# Nanobody substitutions against an acyl carrier protein

The nanobody covers a mostly helical surface on an acyl carrier protein from Candidatus Binatus sp. This surface combines a hydrophobic patch of phenylalanine and isoleucine with glutamates, a histidine and short stretches of loop.

Target sequence: MPTTSIENIIREFLLQLPSARKVRNLKPGDSLFHRGLLDSQAVIHTVAFCEETFGIEIRDEEVVPENFESVRALSRLIKRAQAR

Starting nanobody (VHH): QVQLVESGGRLVQTGGSLRLSCAASGDTSDVFFNGWFRQAPGKEREFVAAIFWKSGSIYYADSVAGRFTISRDNAKNTVALQMNSLKPEDTAIYYCAAATFSRSSGYQPYWGQGTQVTVSS

Modelled complex:
């Protein structure tokens, strides 16, 4: 699946979060933590969605701020997981 | 709770076409995502196509782009997958999926039982 499609699918999911109610223009590089989109519960739901949708396993050691800081960072993690 | 039932899977020849249908029932009010996935013998389940309800955006896996078309009929609570130019590699059990998001329950996926598609040489 191309990077643009992965990023867009992640963005579509993140816009479902209650914290995204007023968010209209979420760019791939935007900080998800500074925008207040991801707290610990939202990360859990995001992992579940990504694993189910992309057919991957996100390892416990990969659930770190660097991999969830933006749509782009999460897309890169997903691509690495798909390559395994 | 959302209940999903797929139909339309059968044996077809290489190059043929097939239309799968998925009927949704139950409480569909929080559904934000409808999708099709497939699983071939001995392989992981893989993404095929999705529609996001809010945006109306549609996404396809690279392996099916240009050959498959996902569509939705809100009035009938159904999702379809039109499959053209079928290849033996498309042989799999096809699963309809939906997902809900609510404040109380968060993300919840729902899966149908699957429908077998077999593409012969």

Numbering is sequential along each chain and follows no antibody scheme. At the start, the binder's CDR1 loop lies over target Phe13, Gln16 and Phe49, CDR2 sits around target Ile9 and Glu12, and CDR3 spans target Phe13, Leu17, Pro18 and the His45 helix. The framework meets the target's N-terminus, Glu52 and Thr53.

All structures and outcomes here are computational predictions, untested by experiment. In each round, a script makes substitutions in the parent sequence, the best design so far.

## Round 1: R103Q + Y107D

In CDR3, Arg103 sits near the like-charged target Arg21, and Tyr107 rests against target Phe13, His45, Ala48 and Phe49. With R103Q + Y107D, the design ranks far lower than the parent and is dropped. No reliable binding mode emerges. Putting a carboxylate on a largely nonpolar patch probably outweighs any relief of charge repulsion.

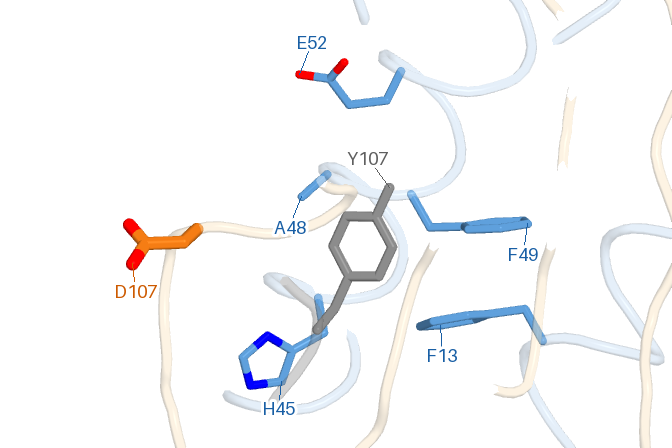
Y107D overlaid on the parent pose near target Phe13, His45 and Phe49, with the old side chain gray, the new one orange and target residues blue. Dashes in these pictures mark polar contacts in a single prediction; only those that persist from model to model count as bonds in the text.

## Round 2: F52N + G106K

Binder Phe52 covers target Ile9, Glu12 and Phe49, while binder Gly106 grazes target His45. Changing them to asparagine and lysine brings a large predicted loss, so the parent stays. The binder's placement becomes uncertain, perhaps through lost hydrophobic cover, a less flexible CDR3, or both.

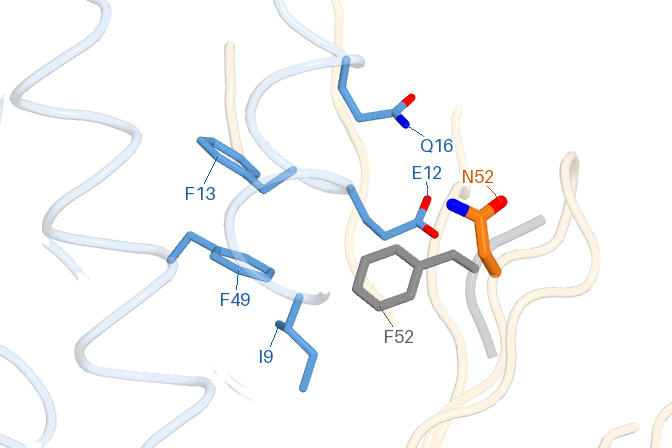
F52N on the parent pose, beside target Ile9, Glu12 and Phe49.

## Round 3: F52W + S57G + Y107L

Binder Phe52 contacts target Ile9, Glu12 and Phe49, binder Ser57 hydrogen-bonds to that glutamate, and binder Tyr107 lies along the target's His45 helix. The triple substitution scores far below the parent and is discarded. It yields no dependable complex. Tryptophan and leucine are both hydrophobic, so shape may matter, although the missing serine hydroxyl could also contribute.

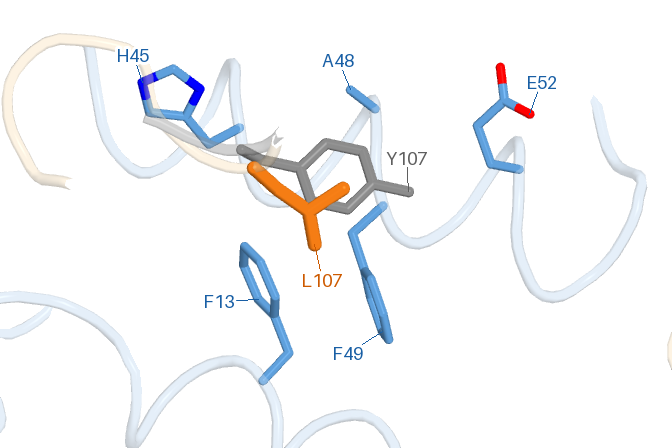
Y107L on the parent pose, facing target Phe13, His45 and Phe49.

## Round 4: I58T + S105L

Ile58 in CDR2 has no lasting target contact, and Ser105 in CDR3 only brushes target His45. I58T + S105L outperforms the parent in silico and becomes the new parent sequence.

Neither new side chain adds a contact, but the backbone of binder Tyr107 gains a hydrogen bond to target His45. CDR3 may settle differently against the helix, though neither substitution can be credited alone.

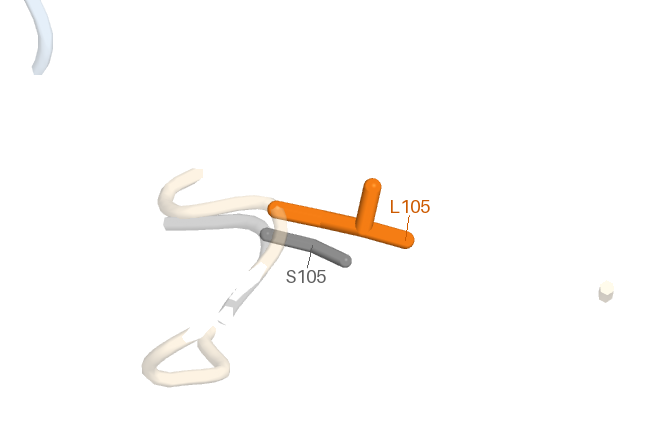
S105L, with no target residue near enough to draw.

## Round 5: F32S + F33V

In CDR1, Phe32 nestles against target Phe13, Gln16 and Phe49, while its neighbour Phe33 just reaches target Phe49. Shrinking them to serine and valine ranks far lower, and the parent is kept. The complex is poorly defined, plausibly because small side chains cannot cover the target's aromatic rings.

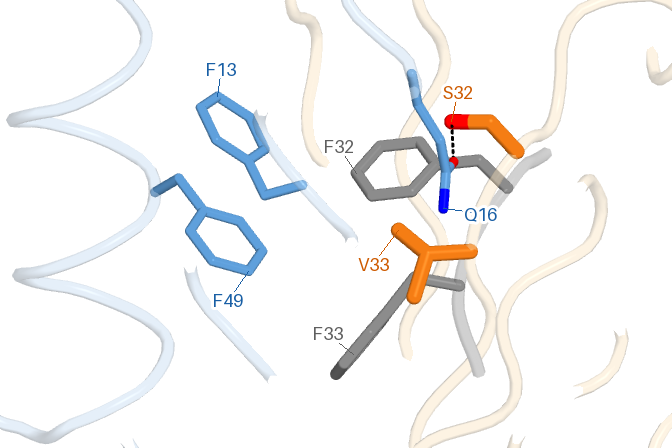
F32S + F33V with target Phe13, Gln16 and Phe49.

## Round 6: F33T + F52W

Threonine replaces binder Phe33, at the edge of target Phe49, and tryptophan replaces binder Phe52, over target Ile9, Glu12 and Phe49. The result is a large predicted loss, and neither is retained. No clear pose forms. Tryptophan may be too bulky here, as it may be in round 3, but neither round tests it alone.

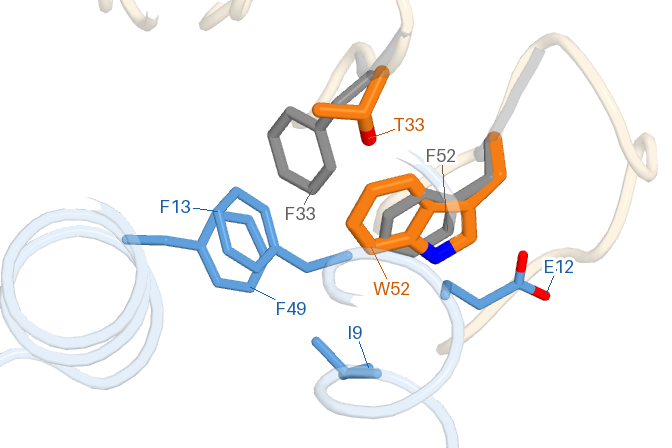
F33T + F52W on the parent pose, near target Ile9, Glu12 and Phe49.

## Round 7: F32L + F101L + G106Y

Binder Phe32 touches target Phe13, Gln16 and Phe49, binder Phe101 covers target Phe13, Leu17, Pro18 and His45, and binder Gly106 skims that histidine. This variant underperforms heavily in silico and is set aside. Its docking is unresolved. The leucines remove flat rings from around target Phe13, and the added tyrosine might crowd CDR3.

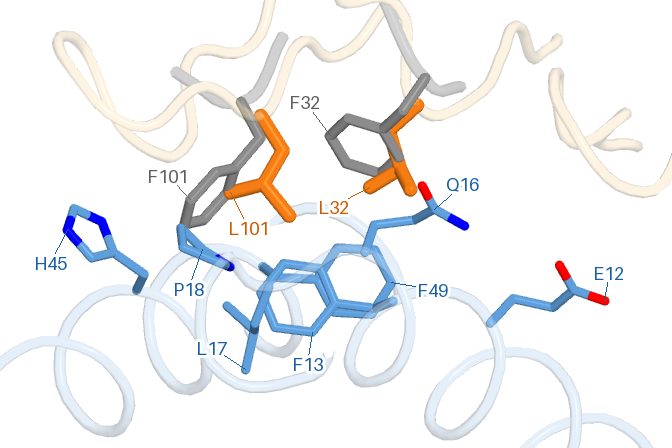
F32L + F101L among target Phe13, Gln16, Leu17, Pro18 and Phe49.

## Round 8: F52Y + Y107V

Binder Phe52 lies on target Ile9, Glu12 and Phe49, and binder Tyr107 bridges target Phe13 and the His45 helix. F52Y + Y107V scores far below the parent, which stands. The binder has no trustworthy placement. Valine is probably too short to span the patch, and the extra hydroxyl at position 52 may fit poorly.

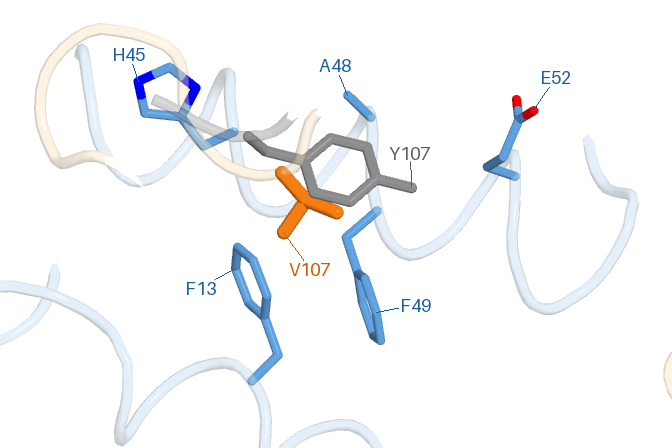
Y107V on the parent pose, opposite target Phe13, His45 and Ala48.

## Round 9: F33M + F101Y

Binder Phe33 has only glancing contact with target Phe49, whereas binder Phe101 sits against target Phe13, Leu17, Pro18 and His45. Methionine and tyrosine in their places give a predicted gain, and both are carried forward.

Met33 now packs against target Phe49, which binder Phe52 ceases to contact. Tyr101 keeps the old ring's partners and adds target Gln16. Flexible methionine may reach where a rigid ring cannot, while tyrosine offers a polar tip without giving up aromatic packing. Either could account for the gain.

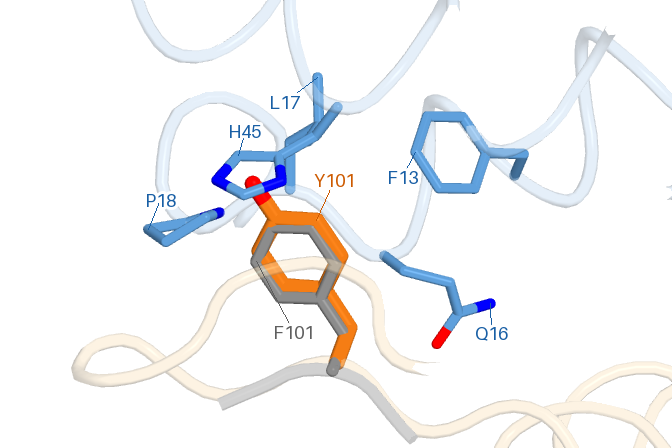
F101Y with target Phe13, Gln16, Leu17, Pro18 and His45.

## Round 10: F52Q + Y101F

Glutamine replaces binder Phe52, now on target Ile9 and Glu12, and binder Tyr101, between target Phe13, Pro18 and His45, reverts to phenylalanine. The pair ranks far lower and is dropped. No convincing complex appears. Since earlier parents dock with Phe101, the polar residue at 52 is the likelier cause.

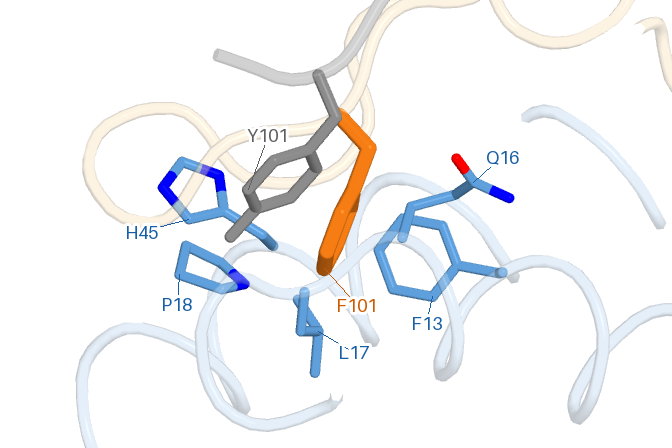
Y101F on the parent pose, near target Phe13, Gln16 and Pro18.

## Round 11: Y101H + Y107R

The CDR3 residues Tyr101 and Tyr107 both contact target Phe13 and His45. Swapping them for histidine and arginine produces a large predicted loss, leaving the parent in place. The interface is no longer well defined. A smaller, more polar ring and a charged chain presumably cover this hydrophobic surface poorly.

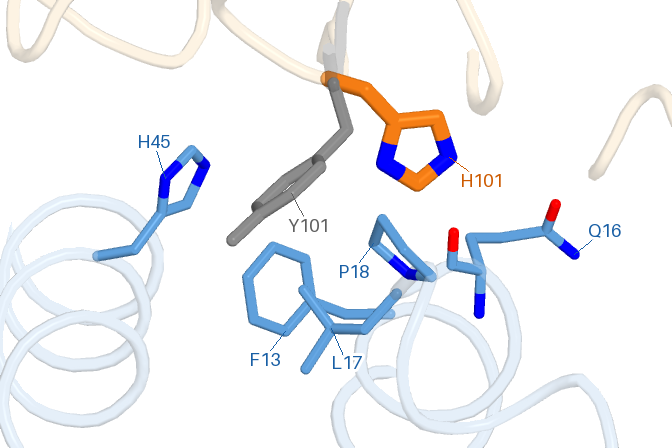
Y101H beside target Phe13, Leu17, Pro18 and His45.

## Round 12: Y59L + Y107W

Binder Tyr59 lies along target Asn8, Ile9 and Glu12 and hydrogen-bonds to the glutamate, while binder Tyr107 rests on the target's His45 helix. Y59L + Y107W scores far below the parent and is not kept. Its pose is uncertain. Leucine cannot supply the hydrogen bond, and tryptophan may overfill the site at 107.

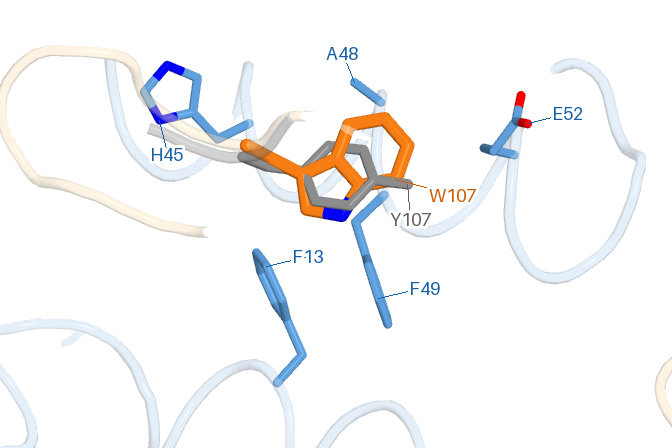
Y107W with target Phe13, His45, Ala48 and Phe49.

## Round 13: F52G + S57A

In CDR2, Phe52 covers target Ile9 and Glu12, and binder Ser57 only brushes that glutamate in this parent. Trimming them to glycine and alanine ranks far lower, so the parent continues. No reliable pose remains. Losing the ring probably matters more, given how lightly the serine engages.

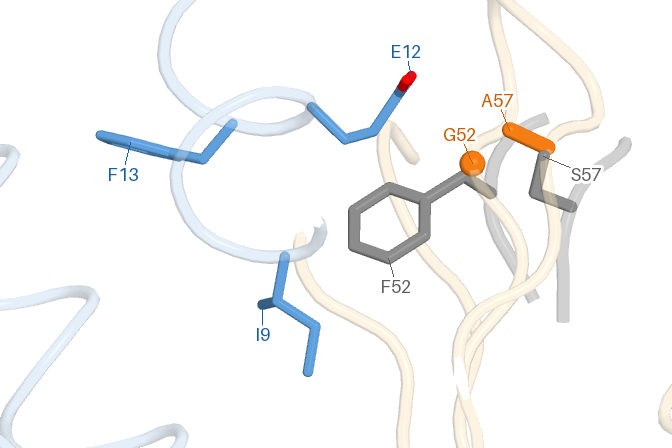
F52G + S57A near target Ile9, Glu12 and Phe13.

## Round 14: V31T + A99M + P109G

Binder Val31 in CDR1 and Ala99 in CDR3 make no persistent target contact, while binder Pro109 leans on target Glu52. The variant with all three substitutions ranks higher and takes over as the parent sequence.

Thr31 stays off the target, Met99 grazes target Glu52 and Thr53, and Gly109 only skims that glutamate. Elsewhere, binder Tyr107 gains a hydrogen bond to target Glu52, and binder Asp62 gains one to the backbone of target Met1. Binder Tyr59 trades packing against target Glu12 for Ser5. Removing proline may let CDR3 adjust around the target's Glu52, but the substitutions are not separated.

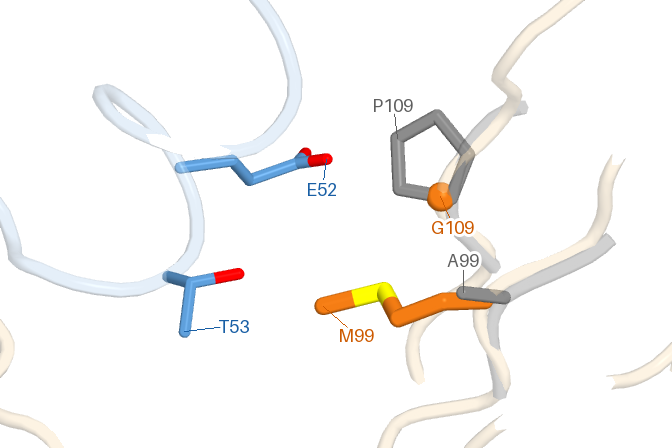
A99M + P109G beside target Glu52 and Thr53.

## Round 15: F32M + Y101S

Binder Phe32 contacts target Phe13, Gln16 and Phe49, and binder Tyr101 now covers target Phe13, Leu17, Pro18 and His45. With methionine and serine here, the design strongly underperforms in silico and is discarded.

Met32 keeps target Phe13 and Gln16, adding a backbone hydrogen bond to the latter, but loses target Phe49. Ser101 merely grazes target Gln16, Leu17 and Pro18. Binder Phe47 also leaves target Thr53, and binder Asp62 loses its hydrogen bond. The new polar contact apparently cannot repay the lost packing.

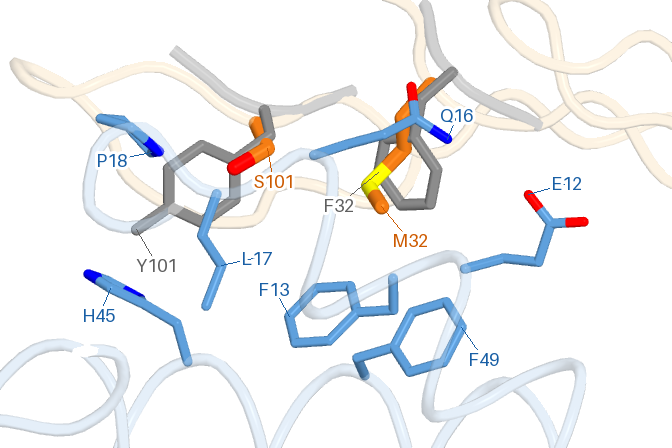
F32M + Y101S among target Phe13, Gln16, Pro18 and Phe49.

## Round 16: D30G + T58R + R103A

Binder Asp30, Thr58 and Arg103, one in each CDR, all lack stable target contacts in this parent. D30G + T58R + R103A ranks about level, and the parent is retained. The replacements also stay clear of the target, which likely explains why the charge changes are tolerated. Binder Asp62 loses its hydrogen bond to target Met1 at no evident cost.

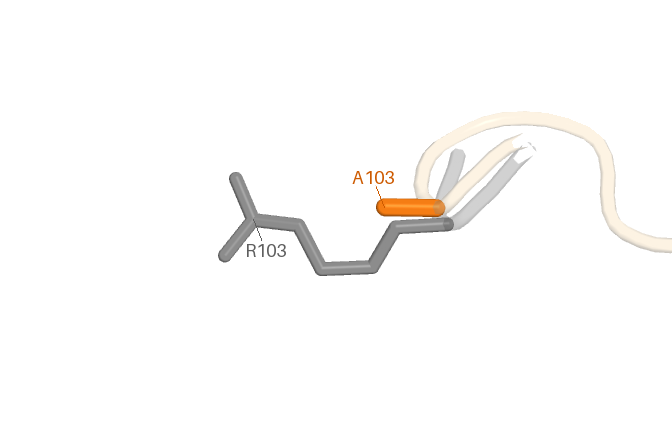
R103A, with no target residue close enough to show.

## Round 17: F52D + S55N

Binder Phe52 sits over target Ile9 and Glu12, and binder Ser55 hydrogen-bonds to that glutamate. Aspartate and asparagine at these positions bring a large predicted loss and are dropped. The binder cannot be placed with confidence. Aspartate probably repels target Glu12 and leaves Ile9 uncovered, while asparagine may disturb the hydrogen bond.

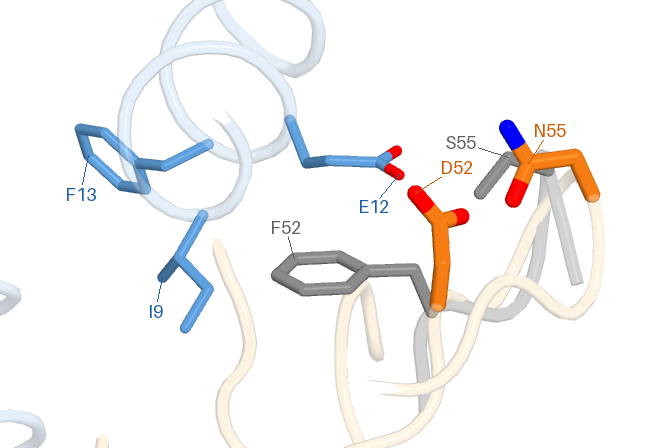
F52D + S55N on the parent pose, with target Ile9, Glu12 and Phe13.

## Round 18: M33F + N34L + Q108N

Binder Met33 presses against target Phe49, whereas binder Asn34 and Gln108 have no consistent target partner. The triple variant scores far below the parent, which is kept. No dependable complex forms. Earlier parents dock with Phe33, so contacts alone do not explain a loss this large. An effect on loop shape is possible.

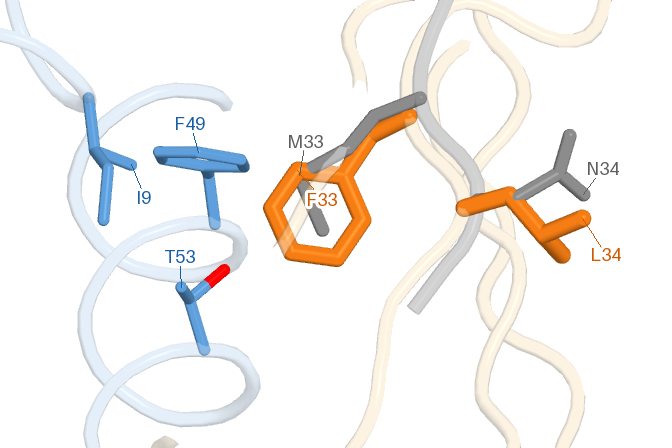
M33F + N34L near target Ile9, Phe49 and Thr53.

## Round 19: Y59N + Y107D

Binder Tyr59 lines target Ser5, Asn8 and Ile9 and hydrogen-bonds to target Glu12. Binder Tyr107 covers target Phe13, His45, Ala48, Phe49 and Glu52, with hydrogen bonds to the histidine and glutamate. Y59N + Y107D ranks far lower and is not adopted. Its binding mode is unresolved. Both substitutions remove a ring and a hydroxyl, and Asp107 may also repel target Glu52.

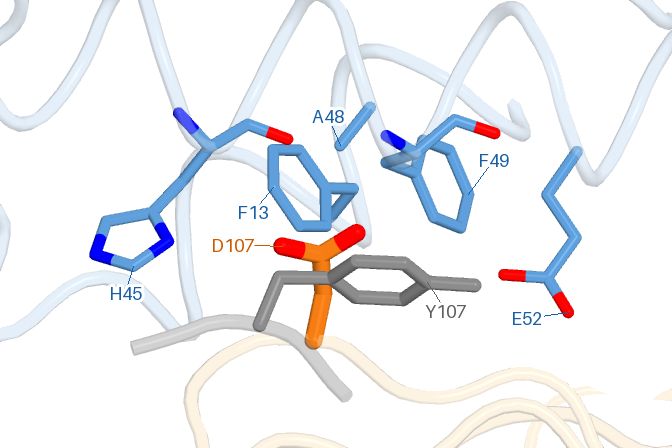
Y107D with target Phe13, His45, Phe49 and Glu52.

## The resulting design

The best design comes from round 14 and carries V31T + F33M + I58T + A99M + F101Y + S105L + P109G. It ranks far higher than the start, and its interface is predicted with confidence.

Final sequence: QVQLVESGGRLVQTGGSLRLSCAASGDTSDTFMNGWFRQAPGKEREFVAAIFWKSGSTYYADSVAGRFTISRDNAKNTVALQMNSLKPEDTAIYYCAAMTYSRSLGYQGYWGQGTQVTVSS

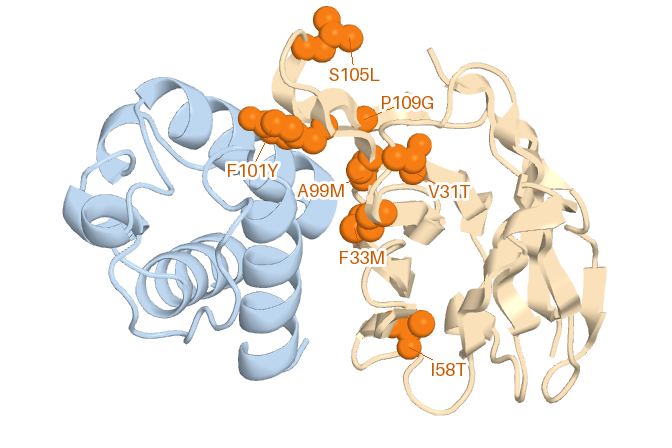
The whole final complex, with the target pale blue, the binder pale orange and side chains that differ from the start as orange spheres.

## What this target wants from a binder

The predictions favor aromatic cover around target Phe13 and Phe49, supplied by binder Phe32, Tyr107 and a tyrosine or phenylalanine at 101, with Met33 adding flexible packing. They also favor binder Phe52 over target Ile9. Framework Phe37, Phe47 and Asp62 extend the interface to target Thr53 and the N-terminus.

The target's glutamates pair with neutral hydrogen-bond donors in the model: binder Ser55, Ser57 and Tyr59 for target Glu12, and binder Tyr107 and Trp111 for target Glu52.

Because substitutions always come in groups, preferences at single positions remain inferences. The predictions disfavor small or charged replacements for the central rings, including aspartate near the target's glutamates. Even variants with a different aromatic residue at binder position 52 or 107 rank far lower. What they favor is keeping the rings at binder positions 32, 52, 59, 101 and 107 while adjusting the lightly engaged loop positions around them.